# Fitting a minibinder to an aromatic patch on a DUF4256 protein

A tyrosine on one strand of the target offers a partner both a flat ring to lie against and a hydroxyl for hydrogen bonding. It belongs to a patch rich in aromatic side chains on a bacterial DUF4256 domain-containing protein, paired here with a 76-residue minibinder.

Target sequence: MEITGGEPDVVGHDKEKGEYIFYDRSAESPKGRRSVCYDREGLESRKKHKPENDAIDMATAMGIELLTEEQYRALQKLENFDMKTSSWVQTPSDIRELGGALFCDCRFGHVFVYHNGAESYYAARGFRGSLRV

Starting binder sequence: GFEVVVEVDGVEYTVTIDLDEFEEDDDDDVGEAEFAFLVDVDGDDSVLLLVHAHVQYDLDDDEIIDVSVGYVLVDQ

Folding the sequences together gives this model.
Amino acid sequence: MEITGGEPDVVGHDKEKGEYIFYDRSAESPKGRRSVCYDREGLESRKKHKPENDAIDMATAMGIELLTEEQYRALQKLENFDMKTSSWVQTPSDIRELGGALFCDCRFGHVFVYHNGAESYYAARGFRGSLRV
Amino acid sequence: GFEVVVEVDGVEYTVTIDLDEFEEDDDDDVGEAEFAFLVDVDGDDSVLLLVHAHVQYDLDDDEIIDVSVGYVLVDQ
């Protein structure tokens, strides 16, 4: 398992596929994994202030998948993270087809889910993923 | 400061943000800020809606680019 600045751990087992799932449990996404928009189409649609990369392409290059909202919420029940940063999560196709994407964070001890354009980003906007083996 | 309007269930809330609250990436002129407030859902403070927002600001044009809003019910 390649380390990307997080603290991966085994959280689940997909018995149907015979795979184990490791989730990123780092407290905050590191600098090299932040300041990204959601995907390549979002990145290429920007006219100015383009980020250097997007979450989907980076996750693919690292061999991971973004967390679903369900996985994100489940992981937050185990421990709090993203109290200073935020993370893009897998965006359902119907939302993405309308131009949007979803991200999550933890503020005031609560998990928030937000939507924004897939091209949007902040300095603290990163991503979290899972690795199947 | 900048005024940001957030609409919750048909009601507009205005929040003023100072430029000093924006963080920026070394490689671009886009800033970000966060704010939160409570909305009384049932009129007697037994159920509150915690509203949290992220704001993206274009430092070159002095304009808000986007606002992302999330909500959580807080019952006590």

All structures and changes in binding described here come from computation, and none has been measured in the lab.

That tyrosine is the target's Tyr114, and the site also includes its Phe103, Phe108, Phe112, Tyr121 and Tyr122. The binder meets them mainly through its third, fourth and fifth strands. Each trial makes one or more substitutions in the binder and is compared with the working design, the best version up to that point.

## 1. His54→Arg

With His54→Arg, on the fourth strand, predicted binding is far weaker. The histidine lies against target Phe103, Tyr114 and Tyr122 and hydrogen-bonds to target Asp105, whereas the arginine variant cannot be placed reliably. Arginine could in principle pair with an aspartate, but it is probably too long for the space among these rings.

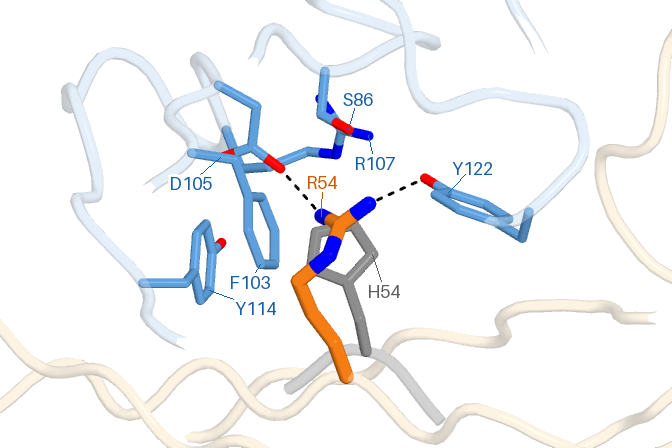
His54→Arg, with the old side chain in gray, the new one in orange and target residues, including Phe103, Asp105, Tyr114 and Tyr122, in blue. Dashes in these pictures mark polar contacts in a single prediction; a bond that most other predictions lack is treated as absent in the text.

## 2. Leu50→Ala

Leu50→Ala, also on the fourth strand, gives a much poorer predicted binder. Leucine rests on target Phe108 and Phe112, and with alanine no dependable arrangement of the complex emerges. A methyl group presumably falls short of these rings and leaves their nonpolar faces uncovered.

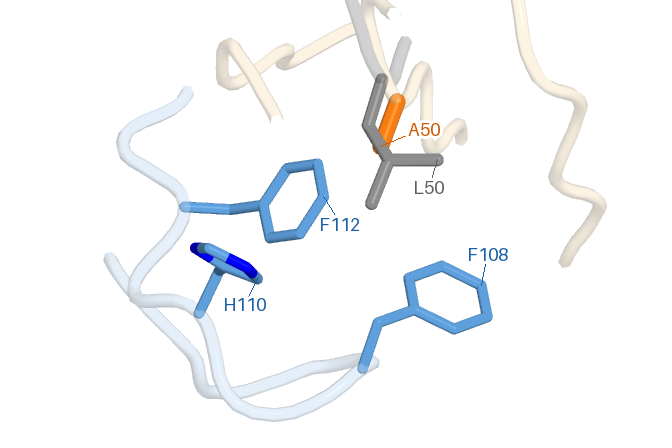
Leu50→Ala beside target Phe108, His110 and Phe112.

## 3. Val72→Ile

After Val72→Ile, on the fifth strand, the modelled interface deteriorates. Isoleucine touches target His110 and Phe112 just as valine does, but binder Asp66, farther along the strand, no longer packs against target Asn116. The extra carbon may nudge the strand out of position.

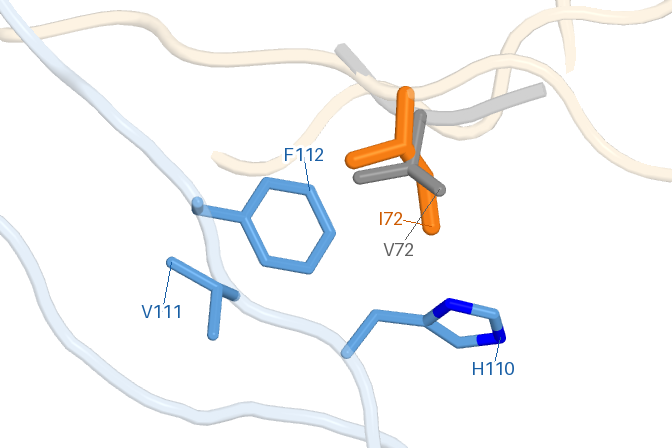
Val72→Ile with target His110, Val111 and Phe112.

## 4. Tyr71→Phe

Tyr71→Phe removes a hydroxyl from the fifth strand, and predicted binding is weaker. Either ring only grazes target Phe112, so the local contacts do not explain the result, although binder Asp66 again loses its packing against target Asn116. The starting sequence remains the working design.

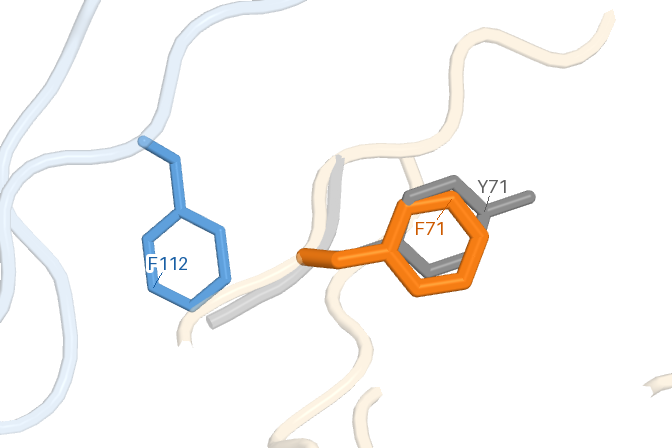
Tyr71→Phe near target Phe112.

## 5. Gly70→Ala

With Gly70→Ala, on the fifth strand, the modelled interface improves. Glycine scarcely reaches the target, while alanine's methyl group settles against target Phe112 and Tyr114. It probably fills a small gap, and it may also steady the strand, since glycine is unusually flexible.

Elsewhere, binder His54 gains a hydrogen bond to target Tyr114, and binder Asp66 now leans on and hydrogen-bonds to target Tyr122. In exchange, binder Asp29 leaves target His49, and binder Asp58 loses its links to target Lys48 and His49. Ala70 joins the working design.

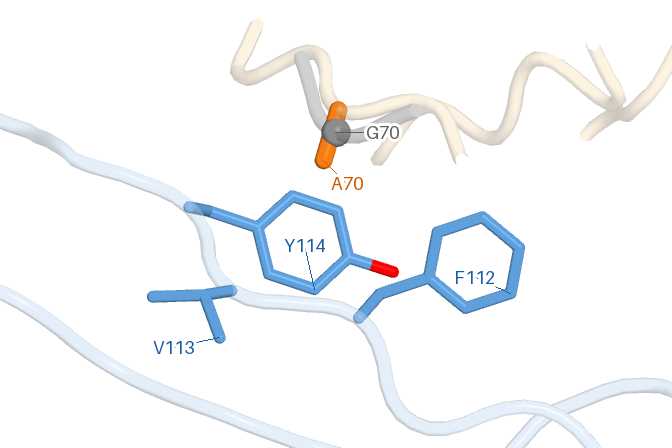
Gly70→Ala with target Phe112, Val113 and Tyr114.

## 6. Asp26→Glu/Ser68→Ala

The pair Asp26→Glu/Ser68→Ala yields a better predicted binder. In a binder loop, Asp26 brushes target Lys31, and Glu26 makes no consistent contact at this stage. On the fifth strand, Ala68 keeps serine's contact with target Phe103 and replaces its hydrogen bond to target Asn116 with packing. A nonpolar group may suit the neighboring ring better, but neither substitution is tested alone, so neither can take the credit. Both are carried forward.

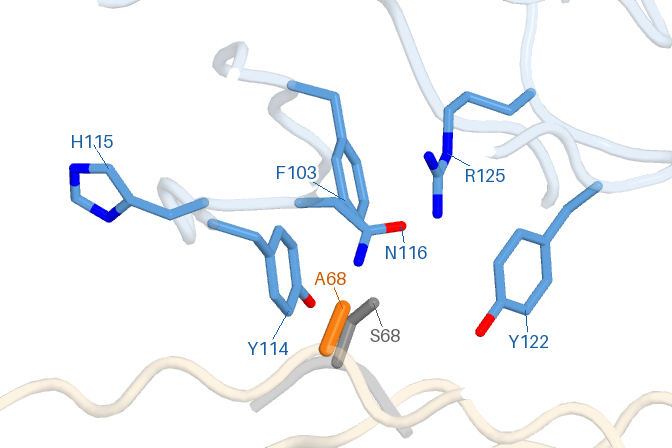
Ser68→Ala among target Phe103, Tyr114, Asn116 and Tyr122.

## 7. Val72→Phe

Val72→Phe makes predicted binding far weaker. Valine fits against target His110 and Phe112, but the phenylalanine variant has no trustworthy placement. Together with the milder setback from isoleucine, this suggests a tight space where the penalty grows with side-chain size.

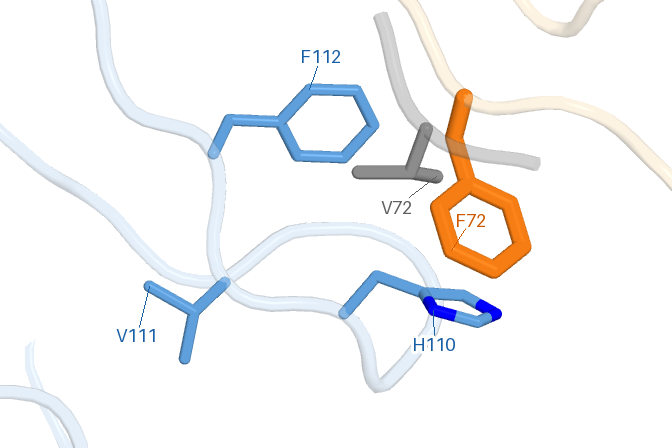
Val72→Phe beside target His110, Val111 and Phe112.

## 8. His54→Phe

On making His54→Phe, the modelled interface deteriorates sharply. Phenylalanine still meets target Phe103 and Tyr114, but the hydrogen bonds to target Asp105 and Tyr114 disappear, as do this position's contacts with target Tyr122. The binder shifts, and its Glu32 leaves target Tyr122 and Ala123 to pair with target Arg107. A ring alone is apparently not enough: histidine combines a compact shape with polar nitrogens, and neither phenylalanine nor arginine offers both.

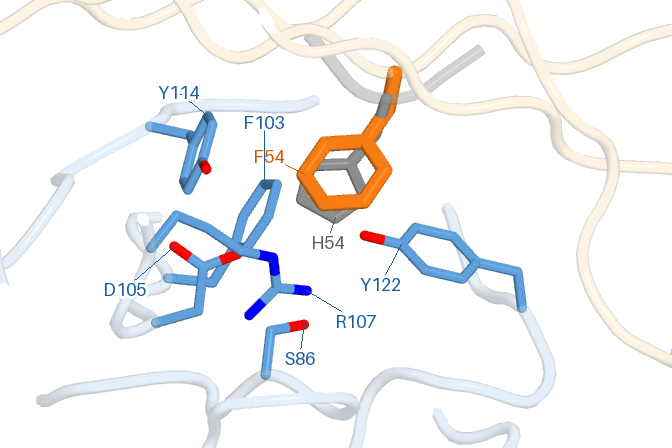
His54→Phe among target Phe103, Asp105, Tyr114 and Tyr122.

## 9. Ala70→Lys

Ala70→Lys produces a far poorer predicted binder. Alanine tucks against target Phe112 and Tyr114, and with lysine the binder's position becomes uncertain. A gap that suits a methyl group is unlikely to hold a long side chain whose charged tip needs water or an acidic partner.

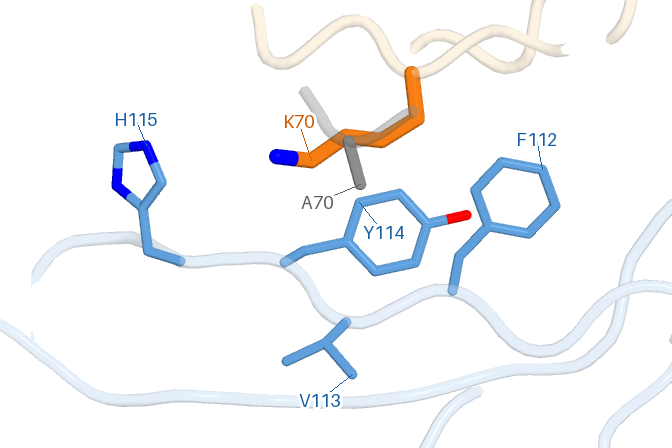
Ala70→Lys with target Phe112, Val113, Tyr114 and His115.

## 10. Leu50→Phe

With Leu50→Phe, predicted binding is much weaker. The ring keeps leucine's partners, target Phe108 and Phe112, and adds target His110, while binder Ala68 loses touch with target Asn116. The added bulk may lift another part of the interface, so a new contact need not be a net gain. Since alanine also fares badly, leucine seems close to the preferred size.

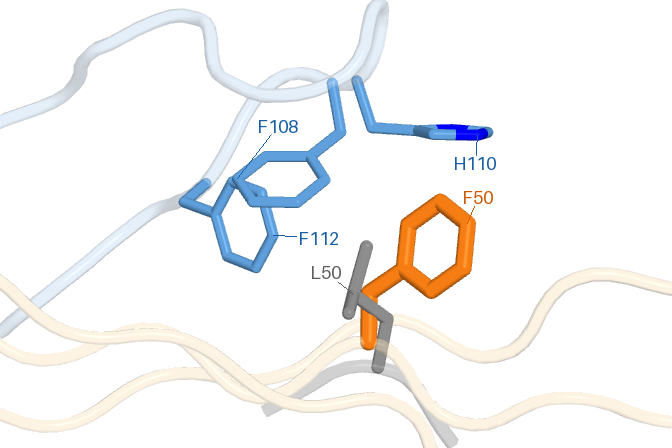
Leu50→Phe near target Phe108, His110 and Phe112.

## 11. Asp66→Met

Following Asp66→Met, on the fifth strand, the modelled interface deteriorates greatly. In the working design, the aspartate hydrogen-bonds to target Asn116 and Tyr122 and lies against the tyrosine. The methionine variant gives no convincing complex, plausibly because a long, nonpolar side chain cannot stand in for a short carboxylate.

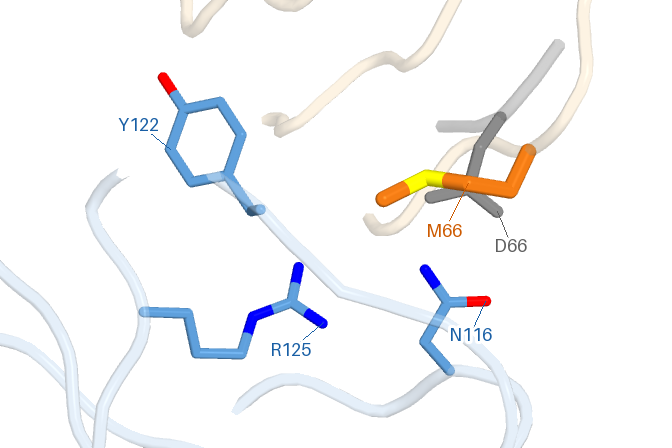
Asp66→Met beside target Asn116, Tyr122 and Arg125.

## 12. Val30→Leu

Val30→Leu, on the third strand, makes predicted binding stronger. Valine has no lasting target contact in the working design, whereas the longer leucine reaches target His49 and Tyr121. Binder Asp58 regains its hydrogen bond to target His49, and both it and binder Asp61 form salt bridges with target Lys48. The extra reach probably secures this edge of the interface against the target's loops. Leu30 is kept.

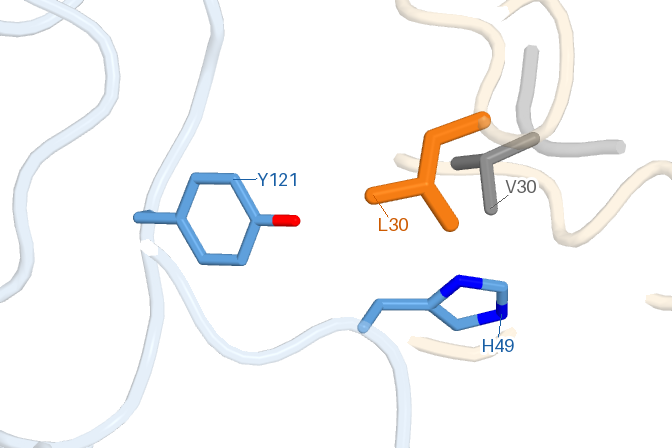
Val30→Leu with target His49 and Tyr121.

## 13. His52→Gln

His52→Gln, on the fourth strand, leaves predicted binding about the same. Glutamine preserves the contacts with target Arg107 and Phe112, and it rests against target Tyr114 where histidine forms a hydrogen bond. Binder Glu34 also comes close to the like-charged target Asp105. Histidine's hydrogen bond appears replaceable here, but with no clear gain the working design retains His52.

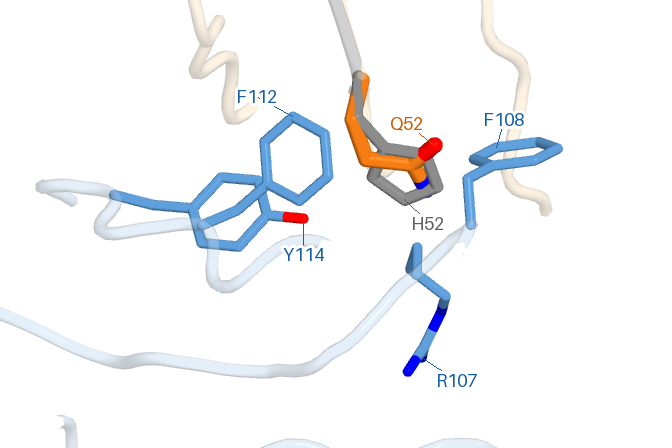
His52→Gln among target Arg107, Phe108, Phe112 and Tyr114.

## 14. Ala70→Ile/Val72→Lys

Combining Ala70→Ile/Val72→Lys gives a much poorer predicted binder. The original residues share target Phe112, with Ala70 also on target Tyr114 and Val72 on target His110. The variant cannot be positioned with any certainty. Crowding would fit the earlier results at both positions, though the two effects cannot be separated here.

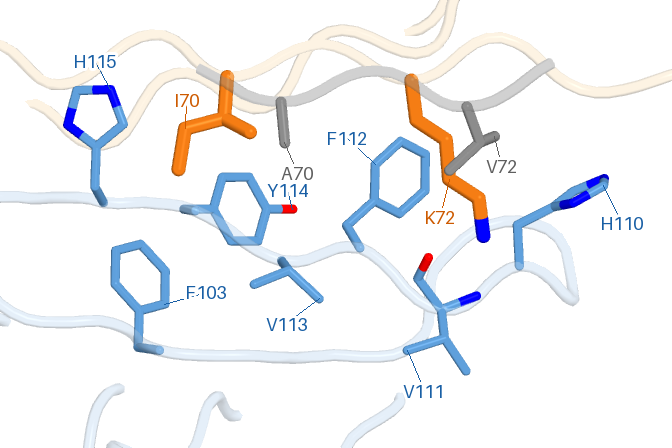
Ala70→Ile/Val72→Lys, overlaid on the earlier design's pose, with target His110, Phe112 and Tyr114.

## 15. Asp66→Ser

With Asp66→Ser, the modelled interface deteriorates severely. Serine keeps the hydrogen bond to target Asn116 but neither bonds to nor packs against target Tyr122. A new contact between binder Ala68 and target Tyr114 does not compensate. Being small and polar seems insufficient at position 66, where aspartate's reach or charge may matter.

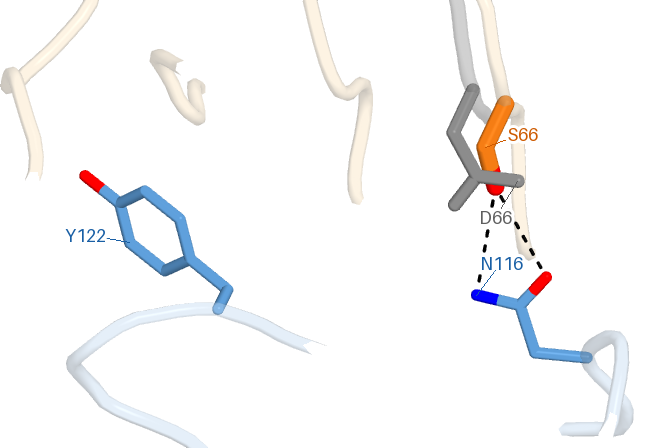
Asp66→Ser beside target Asn116 and Tyr122.

## 16. Asp61→Glu/Asp66→Ser

For Asp61→Glu/Asp66→Ser, predicted binding is far weaker. Glu61, in a binder loop, maintains the salt bridge to target Lys48, although binder Asp58 loses its own. This time Ser66 hydrogen-bonds to both target Asn116 and Tyr122, yet it still lacks aspartate's packing on the tyrosine. Ser66 alone is enough to cause a large loss, and recovering the hydrogen bond does not rescue this variant.

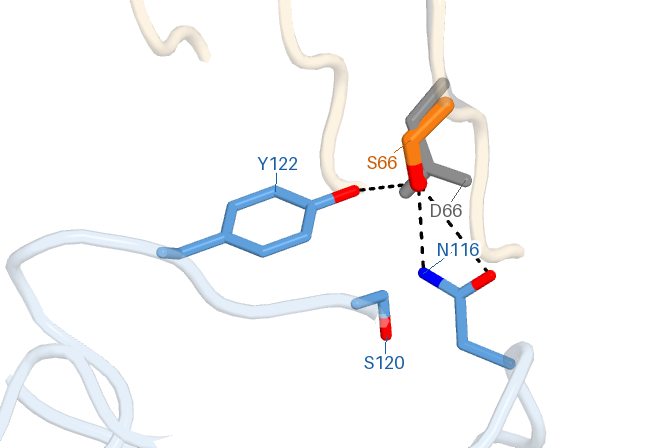
Asp66→Ser with target Asn116, Ser120 and Tyr122.

## 17. Asp66→Tyr/Val67→Ile

Asp66→Tyr/Val67→Ile, at adjacent fifth-strand positions, gives a poorer predicted binder. Tyr66 lies against target Asn116, Glu119 and Ser120 and hydrogen-bonds to the glutamate, but gives up target Tyr122. Binder residue 67 only skims the target in either form. Elsewhere, binder Asp60 gains a hydrogen bond to target His49, and binder Ala68 meets target Tyr114. These additions may soften the loss of aspartate, but neither substitution is isolated, and neither is kept.

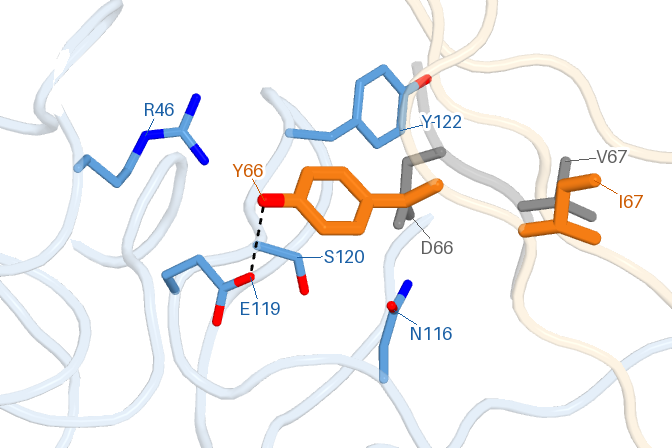
Asp66→Tyr/Val67→Ile near target Asn116, Glu119, Ser120 and Tyr122.

## The resulting design

The best design carries Asp26→Glu/Val30→Leu/Ser68→Ala/Gly70→Ala. It is a far better predicted binder than the starting sequence, and its interface is modelled with confidence. In this final model, binder Glu26 forms a salt bridge with target Lys31, a contact not seen when that substitution first appears.

Final binder sequence: GFEVVVEVDGVEYTVTIDLDEFEEDEDDDLGEAEFAFLVDVDGDDSVLLLVHAHVQYDLDDDEIIDVAVAYVLVDQ

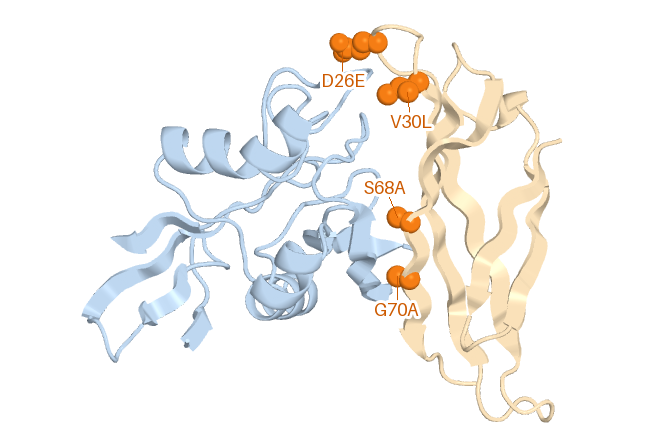
The whole final complex, with the target in pale blue, the binder in pale orange and the side chains that differ from the start as orange spheres.

## What this target wants from a binder

The predictions favor strands bearing closely sized nonpolar side chains over the target's aromatic patch. On the binder, that means leucine at 50 against target Phe108 and Phe112, alanine at 70 against target Phe112 and Tyr114, and valine at 72 against target His110 and Phe112. Leucine at 30 extends the interface to target His49 and Tyr121. Alanine at 68 fits this pattern, though it is tested only alongside Glu26.

The favored polar anchors are binder His54, which hydrogen-bonds to target Asp105 and Tyr114 from among the rings, and binder Asp66, which links target Asn116 and Tyr122. Position 52 accepts either histidine or glutamine. Around these, the models pair binder Asp58 and Asp61 with target Lys48, and binder Glu34 with target Arg107, although no trial removes those charges.

The predictions argue against replacing binder His54 or Asp66, shrinking or enlarging Leu50, removing the hydroxyl of Tyr71, and putting bulky or charged residues at 70 and 72. They favor adding a little nonpolar volume where a side chain falls just short of the target, and preserving the fit where it is already close.